The target is the osmotically inducible protein OsmC from Bacteroidota, possibly a single domain of it: MTTANTVYTGELRTSSTHVKSGNELITDAPTDNHGKGETFSPTDLVATALGACMLTVMGIWARRESIDLKDTKVETTKVMASNPRRVAEVHIDFQFPESLQMSDEQWAKMKDVALSCPVAKSLHSDLKQVVNFNQ

The starting binder is a nanobody: EVQLVESGGGLVQAGGSLRLSCAASGFTSSNPKSYWYRQAPGKQRVVVASIGGFGFTSYSNSVKGRFTISRDNAKNTVYLQMNSLKPEDTAVYYCARVDPTGASGFLHWGQGTQVTVSS

Folding the sequences together gives this model.
Amino acid sequence: MTTANTVYTGELRTSSTHVKSGNELITDAPTDNHGKGETFSPTDLVATALGACMLTVMGIWARRESIDLKDTKVETTKVMASNPRRVAEVHIDFQFPESLQMSDEQWAKMKDVALSCPVAKSLHSDLKQVVNFNQ
Amino acid sequence: EVQLVESGGGLVQAGGSLRLSCAASGFTSSNPKSYWYRQAPGKQRVVVASIGGFGFTSYSNSVKGRFTISRDNAKNTVYLQMNSLKPEDTAVYYCARVDPTGASGFLHWGQGTQVTVSS
């Protein structure tokens, strides 16, 4: 089964349908690349996927540990370079709920799980992943 | 166009304090994510501190508890208060800001300011 079908809808926009669910994702080019900047660009999706992947694997680990990570927030910042135009860095800044209580060992394990998520392992080695857990 | 100008660097004895300023020209209605990086001799340029549009601050482990990033939106200025300085803090300090107009993610850099901490 194909993962997604994507159509160029004109004006530097695309529409992708997730085949299994039918859900839709729209991209737009950033304004400095002649787009309207009204939704996620393709490189915004690359950056956002990293943060989402980290949260997901942390959630799996936390469930096994009976730890509640609900309301954990991430601020994601995409940093671009030129020559070629590319994502050079993705900054992931966590904010954990004030109620979260974990031992030093649990913190170390969770950080290791996050940094080893599948998206982190799949990105080009030249893309710097700058992760701050703000423990 | 955004222009970033650092000031406040200099020579200081270990244990001392410095306050770096990064003034931006070219007014914007947003508070873009802003950074302090540093580059020690022979080392890579690394993030020291950041402040996001929603006020999230982040610090590298080496400066946590000693450095404080802040901003004054009225002056379009970001600060780095550096306390309890150590010789290993010696570096050129750069401010950087994500381009607020394009949402592209390109950083704008200041020229850098030297901080030297004598033992």

The site lies mainly along target strands spanning Lys73 to Ala81 and Glu89 to Gln95, together with the Pro30 to Asp32 loop, Asn132 and Asn134. Every structure and binding outcome here is computed rather than measured. Numbering runs sequentially along each chain, without an antibody scheme. Each round edits the incumbent, the best binder so far.

## Round 1: position 33

What does Lys33→Tyr do in CDR1? It brings a predicted loss and is dropped. The model places neither the start nor this variant reliably on the target, so contacts cannot explain the difference.

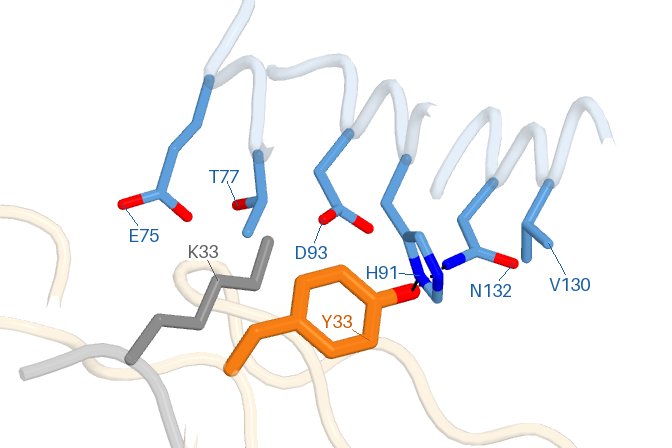
Lys33→Tyr near target Glu75, Thr77 and Asp93, with the old side chain gray, the new one orange and target residues blue. Throughout, dashed lines are the polar contacts of just the one model drawn; the discussion ignores those that don't recur across predictions.

## Round 2: position 107

How does Leu107→Arg fare in CDR3? It gives a large predicted gain and becomes the incumbent. The binder now has a well-defined placement, with Arg107 lying against target Val79 and forming a salt bridge to target Glu89. Arginine probably suits this spot because its stem offers nonpolar contact, as leucine can, while its tip adds a complementary charge.

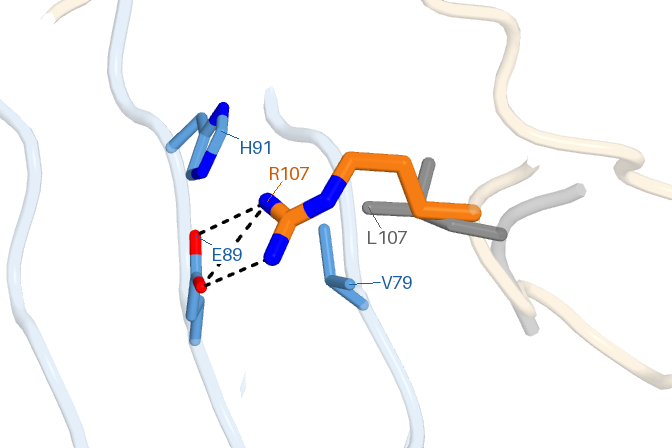
Leu107→Arg beside target Val79, Glu89 and His91.

## Round 3: position 33

What follows from Lys33→Asn? The variant is far less likely to bind, by the model. The incumbent's Lys33 rests against target Thr77 and forms salt bridges with target Glu75 and Asp93. With asparagine, the binder's placement becomes uncertain, plausibly because a short, neutral amide cannot replace those charge pairs. Lysine stays.

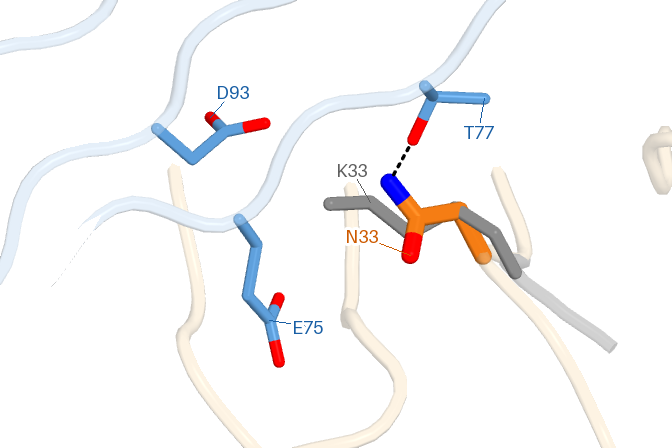
Lys33→Asn beside target Glu75, Thr77 and Asp93.

## Round 4: positions 56 and 106

What happens when Phe56→Ile in CDR2 accompanies Phe106→Trp in CDR3? The pair is predicted to be advantageous, and both edits are carried forward. Phe56 touches target Lys73, Glu75 and Gln95; the smaller, branched isoleucine gives up Lys73 and adds target Asp93 and Phe94. Trp106 keeps phenylalanine's contact with target Met80 and Ala81, reaches Ser82, and hydrogen-bonds to Asp32, as its ring NH allows.

Elsewhere, the backbones of binder Gly53 and Gly55 gain hydrogen bonds to target Glu75, and binder Phe54 meets target Lys73, while binder Tyr59 and Lys64 lose bonds near the target's C-terminus. Neither edit can be credited alone.

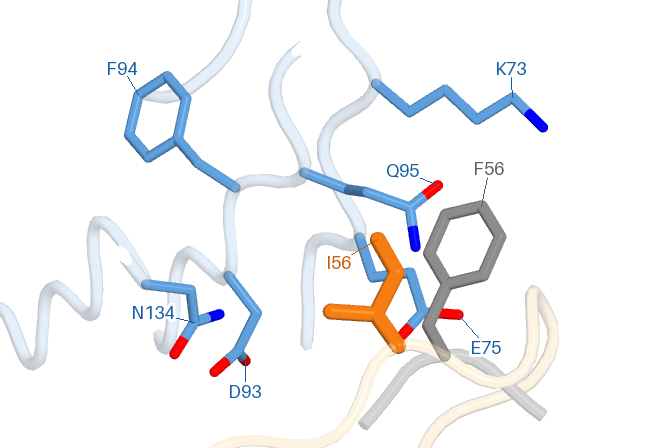
Phe56→Ile among target Lys73, Glu75, Asp93, Phe94 and Gln95.

## Round 5: positions 106 and 107

How do Trp106→Lys and Arg107→Gln perform together? They cause a large predicted loss and are discarded. Lys106 makes no lasting contact where tryptophan engages target Asp32 and Met80 to Ser82. Gln107 still touches target Val79 but lacks the salt bridge to Glu89, and binder Gly55 loses its bond to target Glu75. Lost packing and lost charge pairing may both contribute.

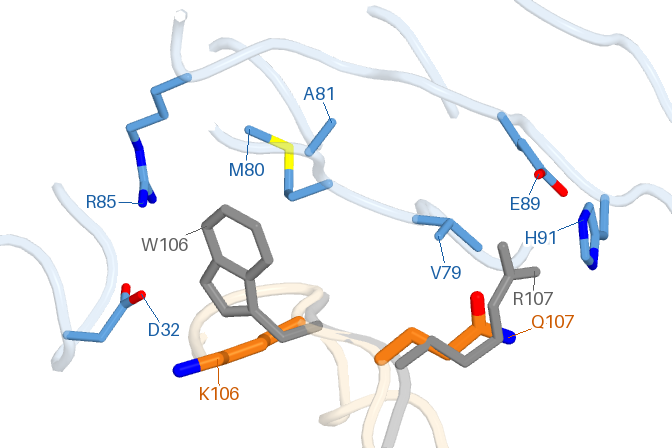
Trp106→Lys and Arg107→Gln near target Asp32, Val79, Met80 and Glu89.

## Round 6: positions 56 and 106

What about Ile56→His with Trp106→Tyr? The combination is predicted to be severely damaging, so the incumbent stands. His56 keeps target Gln95 and reaches Asn134, but abandons Glu75, Asp93 and Phe94. Tyr106 holds target Met80 and Ala81, loses Ser82, and hydrogen-bonds to Arg85 instead of Asp32. Binder Gly55 again loses its bond. This round cannot divide the blame between the edits.

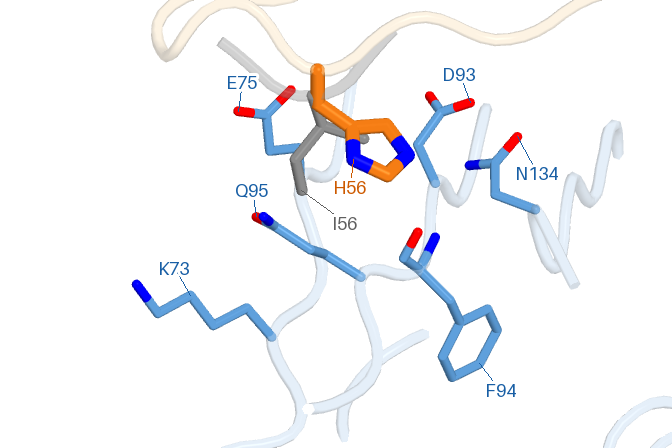
Ile56→His near target Glu75, Asp93, Gln95 and Asn134.

## Round 7: position 106

What is the effect of Trp106→Leu? It is a predicted loss, and tryptophan stays. Leucine touches only target Met80, giving up Ala81, Ser82 and the hydrogen bond to Asp32. A backbone bond between binder Gly102 and target Thr31 also disappears. Hydrophobicity alone seems a poor substitute for a broad ring with a hydrogen-bond donor.

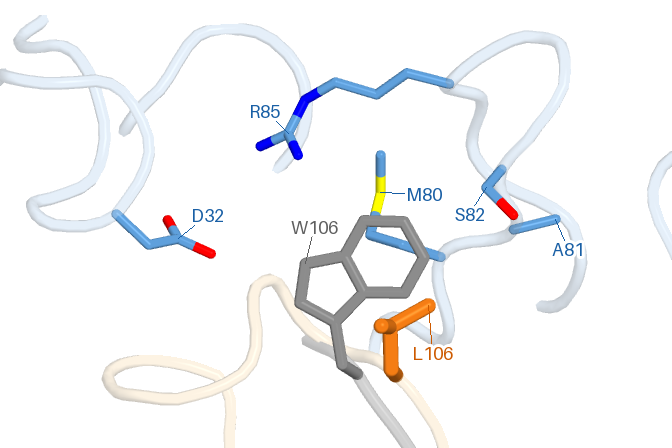
Trp106→Leu beside target Asp32, Met80, Ala81 and Ser82.

## Round 8: position 56

How does Ile56→His do alone? By the model, it is much less likely to bind, and it is rejected. Isoleucine fits against target Glu75, Asp93, Phe94 and Gln95, whereas histidine leaves no dependable binding arrangement. Its flat, polar ring may fit poorly here, which could account for much of round 6.

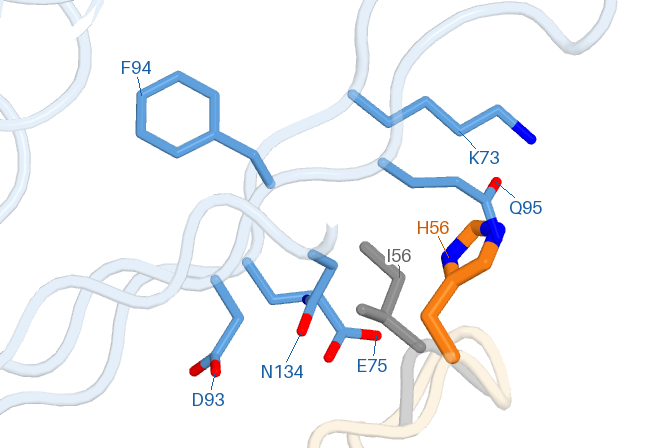
Ile56→His laid onto the incumbent's pose, near target Glu75, Asp93, Phe94 and Gln95.

## Round 9: position 103

What does Ala103→Ser change in CDR3? It is predicted to be tolerated, with essentially no change, so alanine remains. Alanine's backbone bonds to target Thr31. Serine instead touches target Pro30, hydrogen-bonds to Asp44 and bonds through its backbone to Lys78. The new polar contacts may only offset the lost bond and the cost of shedding water.

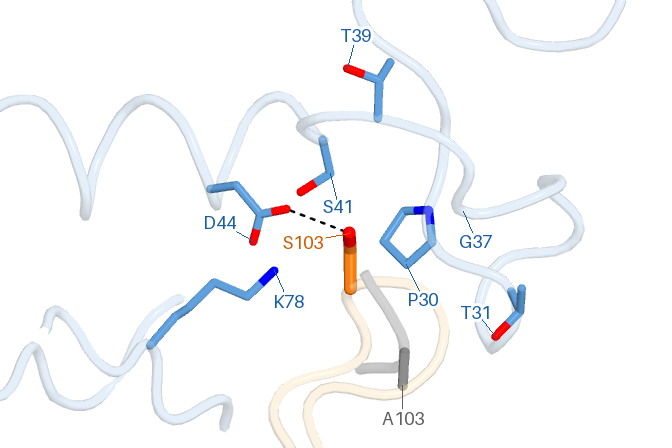
Ala103→Ser among target Pro30, Thr31, Asp44 and Lys78.

## Round 10: position 52

What comes of Gly52→His in CDR2? A large predicted loss rules it out. Glycine only grazes target Glu75, yet with histidine the model cannot settle on a complex. The position may lack room for a side chain, or the loop may need glycine's flexibility.

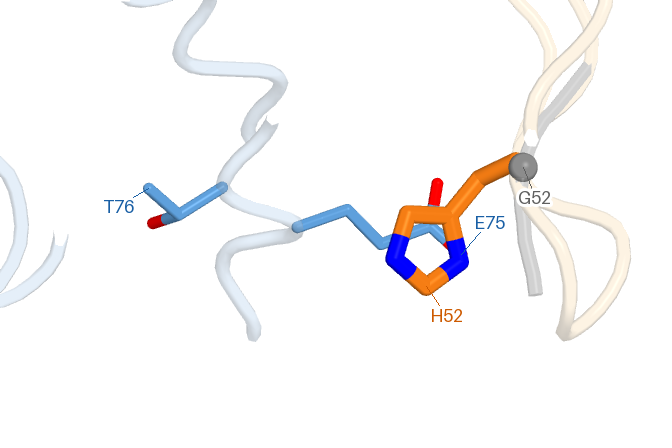
Gly52→His laid onto the incumbent's pose, near target Glu75 and Thr76.

## Round 11: position 59

How does the binder respond to Tyr59→Phe in CDR2? It is about as likely to bind, by the model, and the incumbent is kept. Tyrosine only brushes target Asn134, and phenylalanine has no persistent contact, so the hydroxyl appears to contribute little.

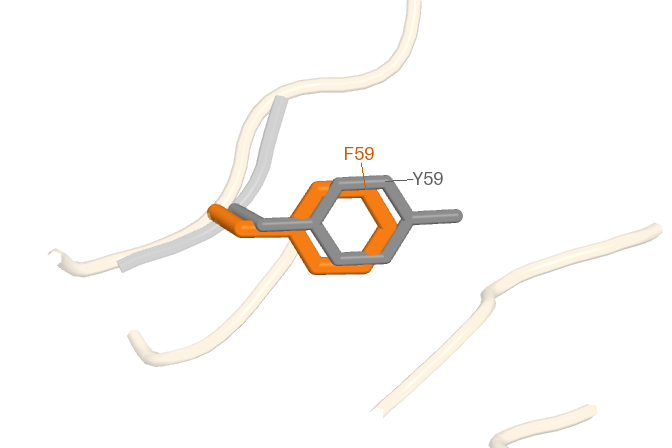
Tyr59→Phe, with no target residue close enough to draw.

## Round 12: position 35

Where does Tyr35→Arg in CDR1 lead? It is predicted to be highly damaging and is set aside. Tyrosine both lies against target His91 and hydrogen-bonds to it; with arginine, the binder has no reliable placement. A flexible, charged chain probably cannot reproduce the fit of a rigid ring and its hydroxyl.

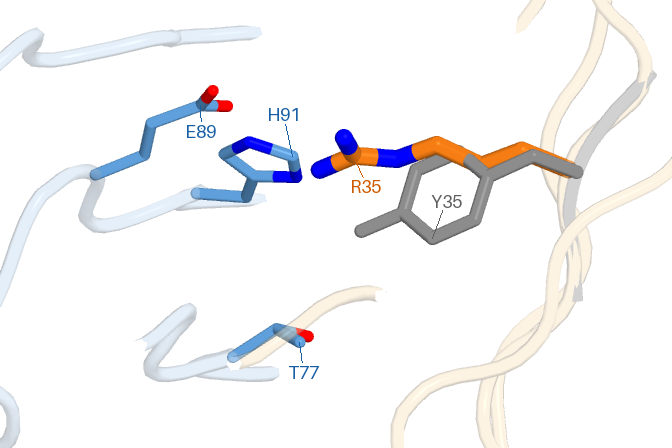
Tyr35→Arg laid onto the incumbent's pose, near target Thr77, Glu89 and His91.

## Round 13: position 54

What does Phe54→Trp do in CDR2? It yields a predicted gain and makes a new incumbent. Both residues lie against target Lys73 and Glu75 and bond to Glu75 through their backbone, while binder Gly55 loses its bond to that glutamate. The contacts do not explain the gain, though the larger ring may cover those side chains more fully.

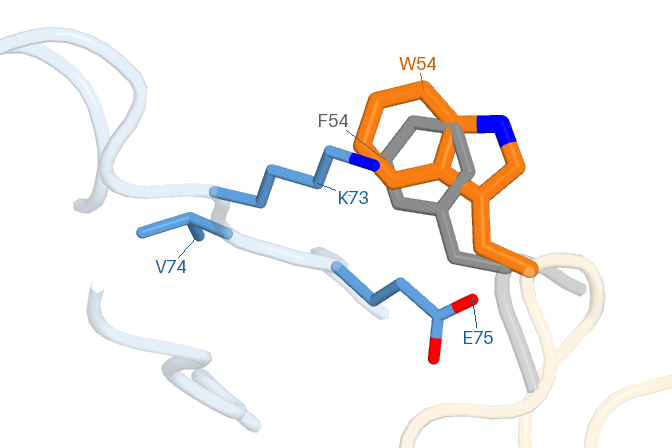
Phe54→Trp beside target Lys73, Val74 and Glu75.

## Round 14: positions 105 and 107

How does Gly105→Lys fare alongside Arg107→Met in CDR3? Together they produce a predicted loss, and neither is kept. Lys105 preserves glycine's backbone bond with target Met80. Met107 retains contact with target Val79 but cannot form the salt bridge to Glu89, and binder Trp106 loses its bond to target Asp32. The missing charge pair is a plausible cause, as in round 5, but is not isolated.

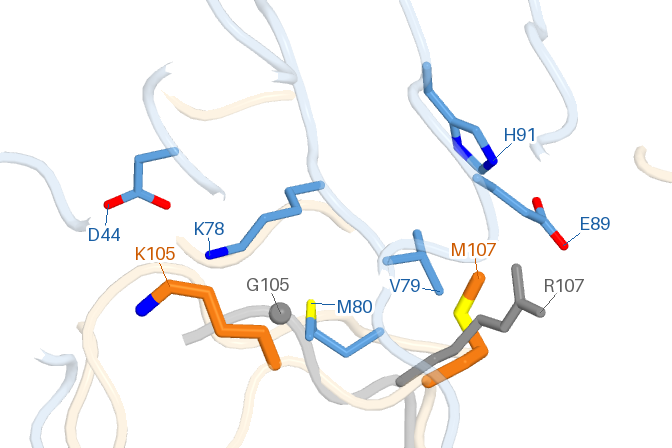
Gly105→Lys and Arg107→Met near target Lys78, Val79, Met80 and Glu89.

## Round 15: position 58

What results from Ser58→Asp in CDR2? The predicted loss is large, and serine stays. Its hydrogen bonds to target Asp93 and Asn134 vanish with aspartate, leaving only contact with target Asn132. Binder Thr57 also loses its backbone bond to Asn134. Replacing a hydroxyl donor with a negative charge probably repels Asp93.

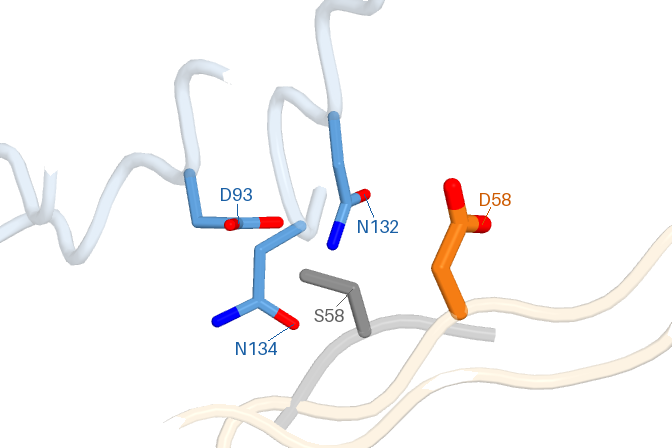
Ser58→Asp beside target Asp93, Asn132 and Asn134.

## Round 16: position 33

What does Lys33→Tyr do in the present incumbent? It is predicted to be very damaging and is dropped. Tyrosine maintains contact with target Thr77 but forfeits the salt bridge to Asp93. Together with the asparagine result, this suggests that lysine's positive charge matters.

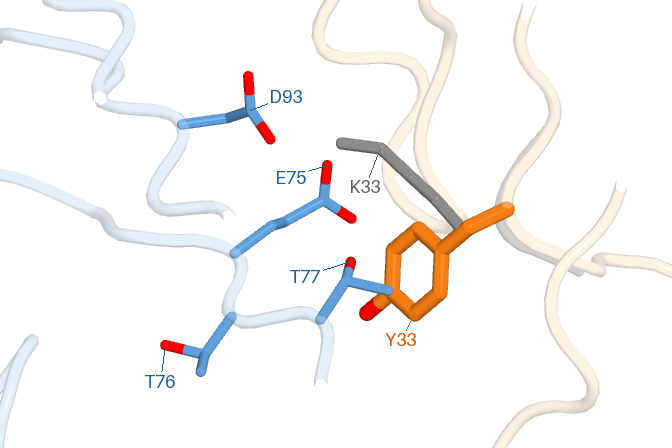
Lys33→Tyr beside target Glu75, Thr77 and Asp93.

## Round 17: position 52

What happens with Gly52→Arg? The model makes this variant far less likely to bind, so glycine remains. Its light touch on target Glu75 gives way to an uncertain complex, although arginine could in principle pair with that acid. As with histidine, crowding or loop strain is a likely cause.

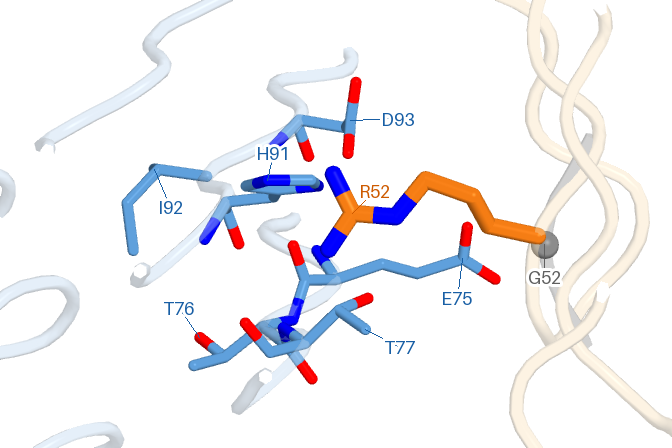
Gly52→Arg laid onto the incumbent's pose, near target Glu75, Thr77, His91 and Asp93.

## The resulting design

Which design ranks highest overall? It carries Phe54→Trp, Phe56→Ile, Phe106→Trp and Leu107→Arg, and shows a large predicted gain over the start, with a confidently modelled interface.

Its sequence is: EVQLVESGGGLVQAGGSLRLSCAASGFTSSNPKSYWYRQAPGKQRVVVASIGGWGITSYSNSVKGRFTISRDNAKNTVYLQMNSLKPEDTAVYYCARVDPTGASGWRHWGQGTQVTVSS

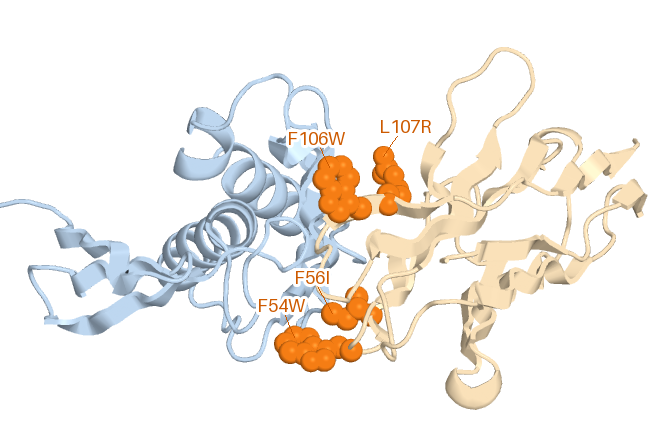
The whole final complex, with the target pale blue, the binder pale orange and side chains that differ from the start as orange spheres.

## What the target wants

What do the predictions favor? They favor long, positive side chains facing the target's acids: binder Lys33 at target Asp93, and binder Arg107 at target Glu89. They also favor aromatic surfaces, with binder Trp54 over target Lys73 and Glu75, binder Tyr35 against target His91, and binder Trp106 linking target Met80 to Ser82 with the Asp32 loop. Binder position 56 suits a branched, nonpolar residue, 58 a small hydrogen-bond donor, and 52 glycine. Backbone bonds from CDR2 to target Glu75 and Asn134, and from CDR3 to target Thr31, Asp32 and Met80, support this arrangement.

Binder positions 59 and 103 tolerate the conservative edits tried. The predictions argue against bulk at 52, histidine at 56, an acid at 58, arginine at 35, a smaller side chain at 106, and designs that give up the positive charge at 33 or 107.